# Minibinder mutations against a bacterial C_GCAxxG_C_C family protein

The target is a bacterial protein of the C_GCAxxG_C_C family, or possibly one domain of it. Its largely helical site has a glycine- and alanine-rich floor, hydrophobic walls and charged edges.

Target sequence: MCRQLGIEETVVPGIATAFGGGMGGTGSVCGALAGAVMAIGLRHGRRDPSERDAKAYTLTQELRRRFEAAMGHADCRDLTGMDLSTREGVKQFYASDVPRTVCMPAVGVAYKTVVELLQAP

Starting binder, with 74 residues and three helices: SDDDDDEEFWAFVDFLRSQFFNPAELAVRGVLELDKNGSETKEEGLRKLLKIAEREYNRMKKMFKEFKKKKKKQ

Here is the predicted structure of the unmutated complex.
Amino acid sequence: MCRQLGIEETVVPGIATAFGGGMGGTGSVCGALAGAVMAIGLRHGRRDPSERDAKAYTLTQELRRRFEAAMGHADCRDLTGMDLSTREGVKQFYASDVPRTVCMPAVGVAYKTVVELLQAP
Amino acid sequence: SDDDDDEEFWAFVDFLRSQFFNPAELAVRGVLELDKNGSETKEEGLRKLLKIAEREYNRMKKMFKEFKKKKKKQ
């Protein structure tokens, strides 16, 4: 996958993959929101457990608030209206336009919001 | 003929989830790409990200349709 984009080691950290489908298809936190939280962590994460992480939490709290305000919900199940832990819910999801009409906007909102937060003075 | 418990179906779903249109991967990729391209605006980054998502969505829909077609033949 990363080779198709011409960027090998930094574009898609493997830790993001399992957050798809609301944490592995369980319908929990929207993957787009989780990915944006990971981006906060990459910028403001602790390398040593003794370091402060107050900015990472503060930015994440605000990201979640803004995401919920724009999307109405934070969880995949609520956003999509589908239970991706079941065969029928997964079939319905991939057969529908929901990936395009819900999940793509969620990515857009999460991306825009987190970039704004990370670029604020 | 009932594919509710089909191991093949869940293996295919796992493959789809791992290869195409993963919102978490896209969101973090978008931020990483913006950091690497210092001249890119937020709006340009968003447009690029959504183009990738659209392309991956279309690919996913095609793959899912092909999988369903194969299951009907069996």

All structures and binding outcomes here are computed, not measured. Each mutant derives from the running best, initially the starting binder. Residues belong to the binder unless marked as the target's.

## Helix 2 and the flanking helices

The first mutant combines R17->K and K36->Y. R17 hydrogen-bonds to the backbone of target L84, while K36 has no stable partner. Predicted binding trails the running best by far. No reliable complex emerges, leaving the cause unresolved.

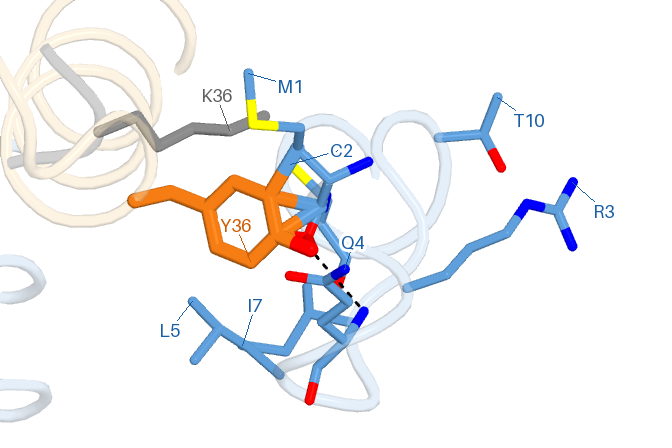
K36->Y near target R3, Q4 and I7, with the old side chain gray, the new one orange and target residues blue. The close-ups each come from a single predicted structure, whose polar contacts are dashed; the discussion ignores those that don't recur across predictions.

Next come E25->R, L26->F, K42->N and M60->F. E25 hydrogen-bonds to target T17, L26 grazes target V107, K42 pairs with target E116, and M60 meets target Y94 and P99. Against the running best, this mutant likely loses heavily on binding. Its placement is uncertain, though disrupting those polar pairings may contribute.

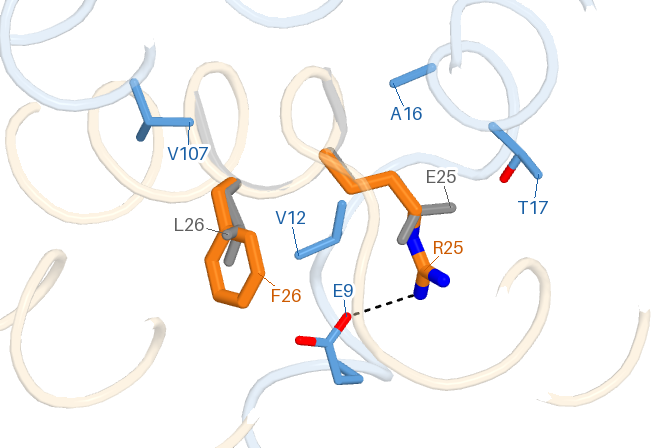
E25->R and L26->F with target V12, A16, T17 and V107.

V28->L and L50->M replace a valine resting on target G35 and a leucine skimming target M104 and G108. Together they increase predicted affinity and are carried forward. L28 adds target I15, M38 and A39, while M50 meets target V107 and G108. Either longer side chain may fill hydrophobic space better.

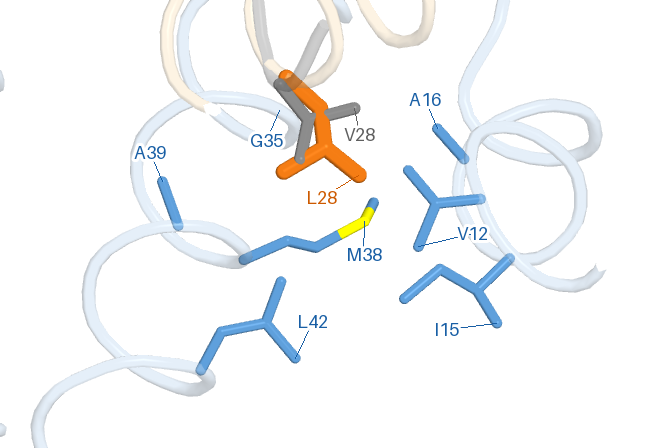
V28->L among target I15, G35, M38 and A39.

V31->I accompanies K61->E. V31 touches target A39 and Y111, and K61 hydrogen-bonds to the backbone of target A95 and S96. By the model's reckoning, this mutant binds more weakly than the running best. I31 adds target A36 and V114, but E61 trades the backbone bonds for a salt bridge to target R100. E54 loses its own bridge there, suggesting competition between the glutamates.

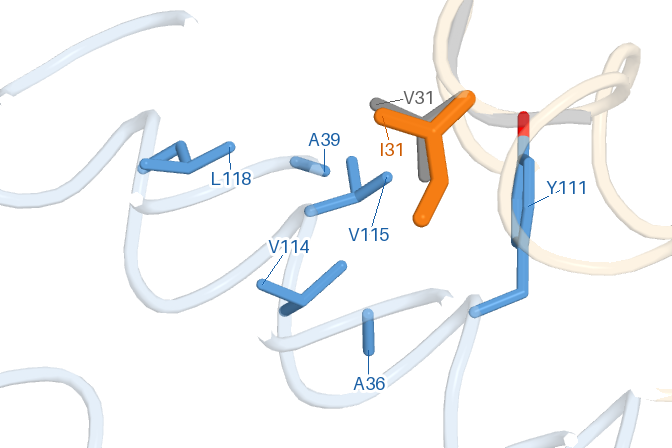
V31->I beside target A36, A39, Y111 and V114.

## Helix 1 and the central floor

F9->L, R17->Y, A27->K and E40->P are tested together. F9 lies against target R87, V90 and K91, R17 now hydrogen-bonds to target Y94, A27 covers target A32 and G35, and E40 is unengaged. The mutant behaves in the model as a severely compromised binder. It cannot be placed reliably; burying lysine against the nonpolar floor is one plausible cost.

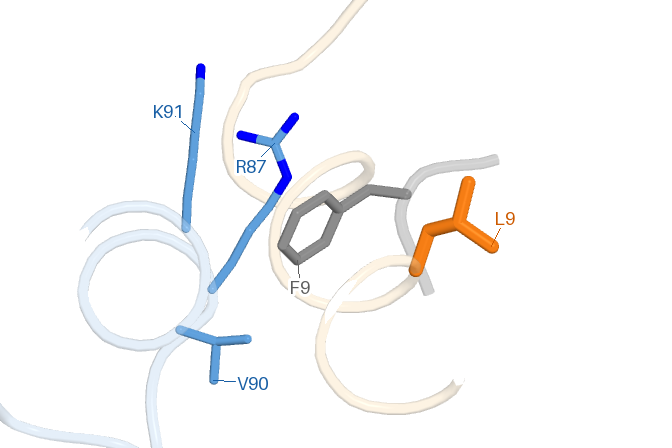
F9->L near target R87, V90 and K91, with the mutant overlaid on the earlier design's pose.

A24->H and D35->Y replace an alanine nestled against target A16, F19 and G31 and an aspartate paired with target R43. The prediction looks like a large step backward. Y35 hydrogen-bonds to target R43 and reaches target L118. H24 adds target T17 and G20, but N22 and E25 lose their hydrogen bonds to target T17, suggesting crowding.

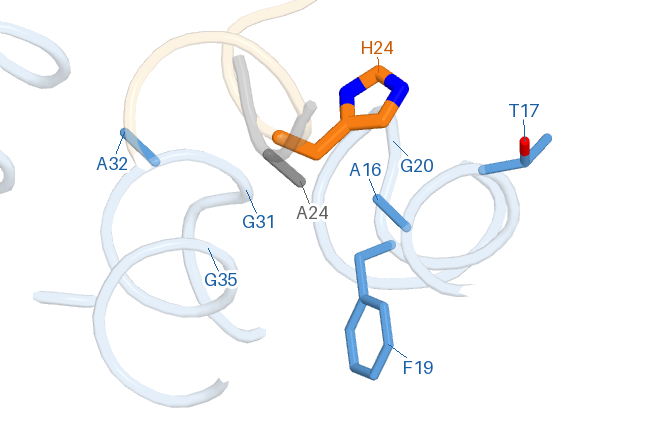
A24->H among target A16, T17, F19, G20 and G31.

In the N22->L, R29->E mutant, the outgoing asparagine hydrogen-bonds to the backbone of target T17, and the arginine brushes target V12. Modelled binding falls below that of the running best. E29 meets target P13, while L22 still touches target T17 but its side chain cannot hydrogen-bond, a possible cause.

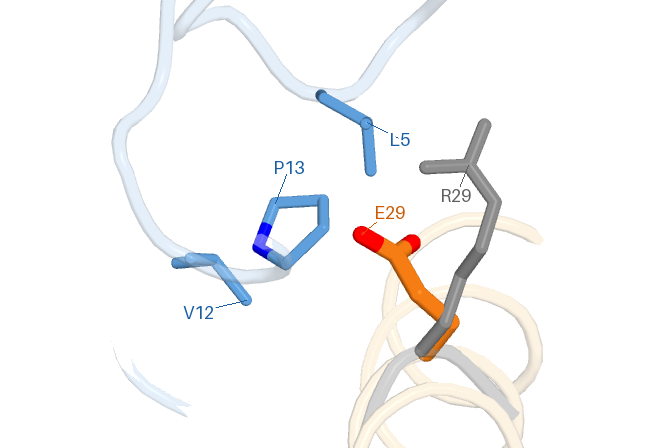
R29->E near target L5, V12 and P13.

D6->A replaces a salt-bridge partner of target R87, and A24->V enlarges the alanine beside target A16, F19 and G31. The pair likely loses to the running best by a wide margin. V24 reaches target M38, but both hydrogen bonds to target T17 vanish, as with histidine. Crowding and the missing salt bridge may both matter.

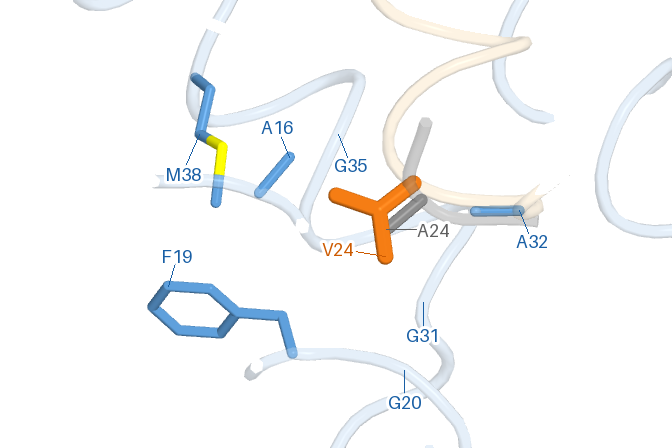
A24->V among target A16, F19, G31 and M38.

Another mutant carries F9->E, L34->E, E40->R and G45->F. F9 contacts target R87, V90 and K91, L34 contacts target V115, E40 is free, and G45 skims target Y111. These changes sharply decrease predicted affinity. F45 meets target Y111 and E9 pairs with target K91, but D6 loses its bridge to target R87. Charges probably substitute poorly for hydrophobic contact at positions 9 and 34.

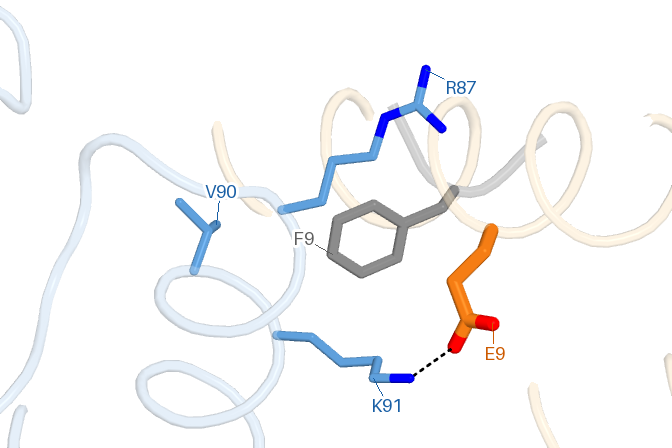
F9->E beside target R87, V90 and K91.

A24->S, again beside target A16, F19 and G31, comes with Y57->T. Y57 hydrogen-bonds to target D97 and covers target P99, R100 and M104. The model rates this a weaker binder than the running best. S24 gains a hydrogen bond to the backbone of target A16, but T57 loses target D97 and P99, which may outweigh it.

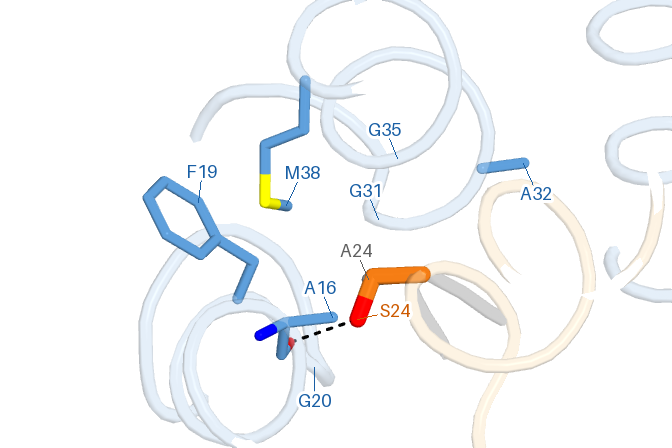
A24->S among target A16, F19 and G31.

## Helix 2 along the floor and rim

L26->P, L28->Q, E40->K and L46->Y are combined. L26 grazes target V107, L28 contacts target I15, G35, M38 and A39, E40 is free, and L46 contacts target G108, Y111 and K112. The mutant is computed to be a badly compromised binder. Y46 keeps the same partners, but the binder shifts and A24 leaves target F19 and G31. A helix-distorting proline and a polar Q28 are plausible causes.

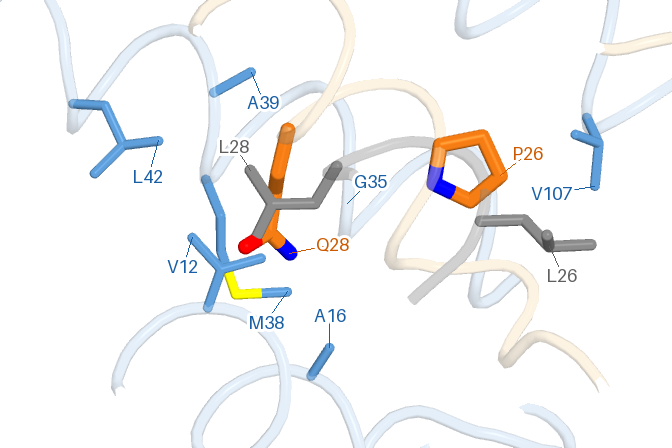
L28->Q and L26->P with target V12, M38 and V107.

L16->M alters a contact with target Y94, and K36->R replaces an unpartnered lysine. The predicted result looks like a tie, so neither is kept. M16 retains target Y94, and R36 pairs with target E9. That salt bridge may be too exposed to add much.

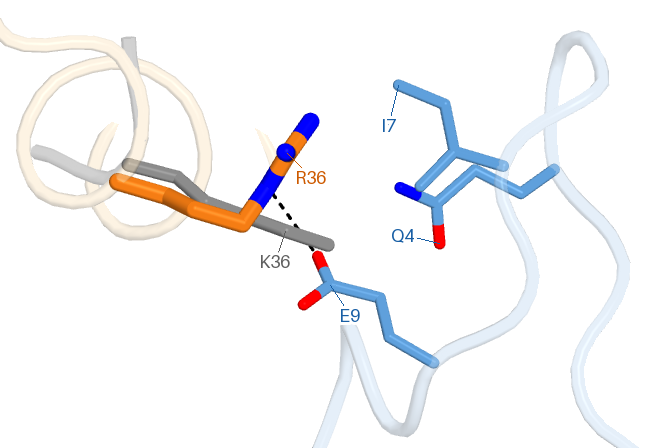
K36->R near target Q4, I7 and E9.

D6->E, P23->L, A27->V and R59->E follow. D6 pairs with target R87, P23 touches target A32 and V107, A27 touches target A32 and G35, and R59 is unengaged. Predicted binding surpasses that of the running best, and all four are retained. E6 keeps the bridge and E59 stays free. L23 adds target G31 and C103, and V27 adds target A36, V107 and A110. Fuller hydrophobic coverage probably helps, although no mutation is isolated.

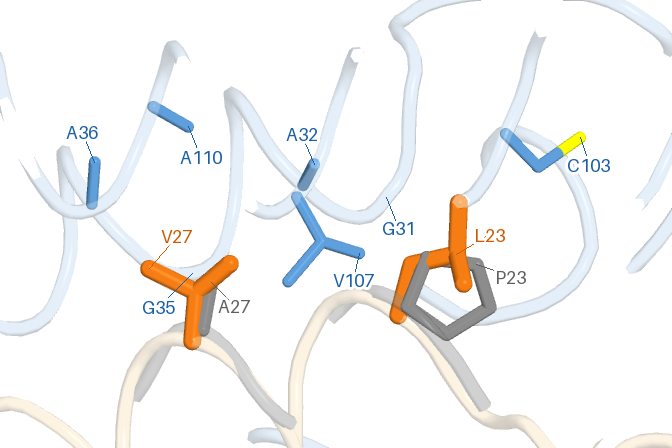
A27->V and P23->L among target G31, A32, A36, C103, V107 and A110.

The next mutant carries V13->P, L23->D, L28->M and K36->A. V13 touches target V90, L23 spans target G31, A32, C103 and V107, L28 meets target P13, M38 and A39, and K36 brushes target E9 and T10. It likely loses on binding to the running best. M28 reaches target L42, and D23 hydrogen-bonds to the floor's backbone but abandons target C103 and V107. Proline may also disturb helix 1, where E6 and F9 lose target R87.

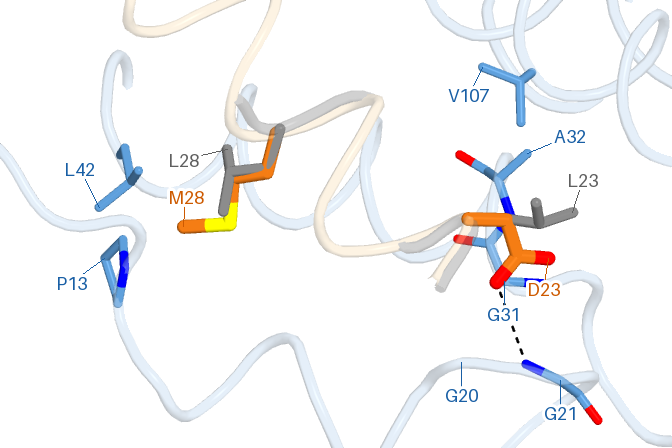
L23->D and L28->M with target G31, A32, L42 and V107.

## The helix 3 face and the start of helix 2

E25->D and M50->Q alter a glutamate contacting target V12, A16 and T17 and a methionine touching target M104. They leave predicted affinity about unchanged and are not kept. D25 only grazes target A16, and Q50 has no stable partner. The original contacts, including E25's hydrogen bond, therefore seem dispensable here.

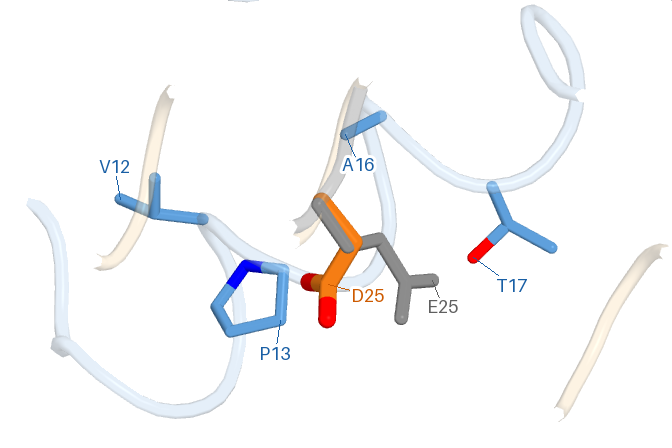
E25->D near target V12, A16 and T17.

F20->Y changes an unengaged loop residue, and M60->Q replaces a contact with target Y94 and P99. By the model's reckoning, the mutant binds more strongly and becomes the running best. Y20 remains free, while Q60 both touches and hydrogen-bonds to target Y94, and N58 gains a hydrogen bond to target R100. These polar contacts may explain the gain, though Y20 could contribute indirectly.

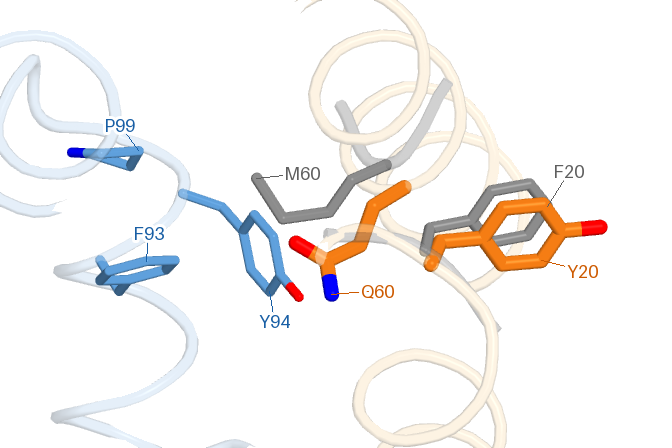
M60->Q and F20->Y with target F93, Y94 and P99.

L23->W and K36->Y replace the leucine spanning target G31, A32, C103 and V107 and the lysine skimming target E8, E9 and T10. The mutant behaves in the model as a compromised binder. Y36 meets target E9, W23 loses target G31, and F21 loses target C103. Tryptophan may be too bulky for this spot.

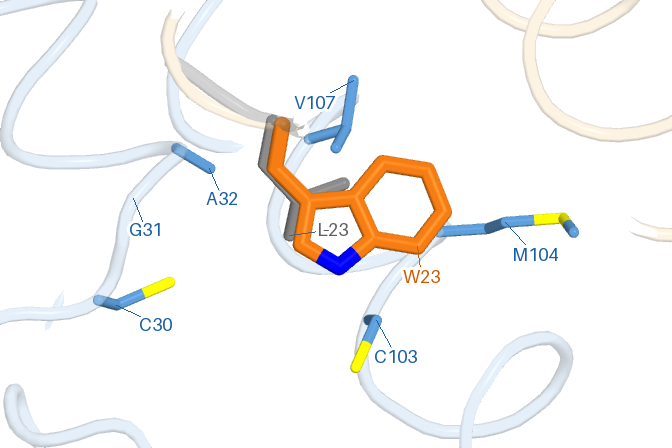
L23->W among target G31, A32, C103 and V107.

## What the target asks of a binder

The overall best carries D6->E, F20->Y, P23->L, A27->V, V28->L, L50->M, R59->E and M60->Q. It is predicted to bind far better than the starting binder, with a confidently modelled interface.

Its sequence: SDDDDEEEFWAFVDFLRSQYFNLAELVLRGVLELDKNGSETKEEGLRKLMKIAEREYNEQKKMFKEFKKKKKKQ

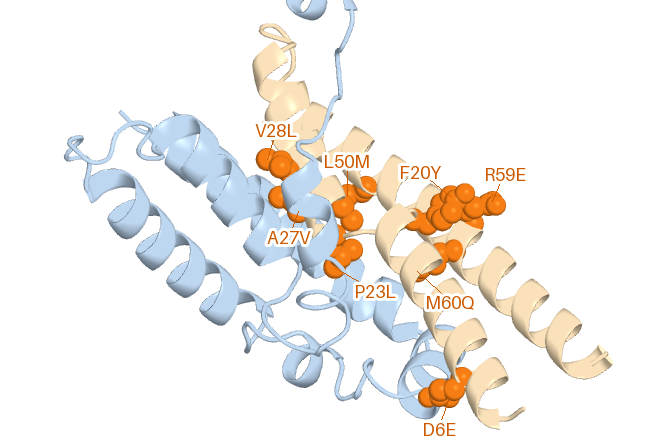
The complete final complex, with the target pale blue, the binder pale orange and side chains differing from the start as orange spheres.

The predictions favor a helix that covers the target's floor with medium-sized aliphatic residues, L23, V27 and L28, while position 24 stays alanine. On the flanks they favor aromatic F9 against target R87 and V90, and Y57 against target P99 and R100. Favored polar contacts include N22 with the backbone of target T17, Q60 with target Y94, and acidic residues at 6, 35 and 54 facing target R87, R43 and R100, respectively.

The predictions disfavor extra bulk at 24, tryptophan at 23, charged or polar residues at 23, 27 and 28, and prolines in mid-helix. Because every mutant combines mutations, these position-level preferences remain inferences.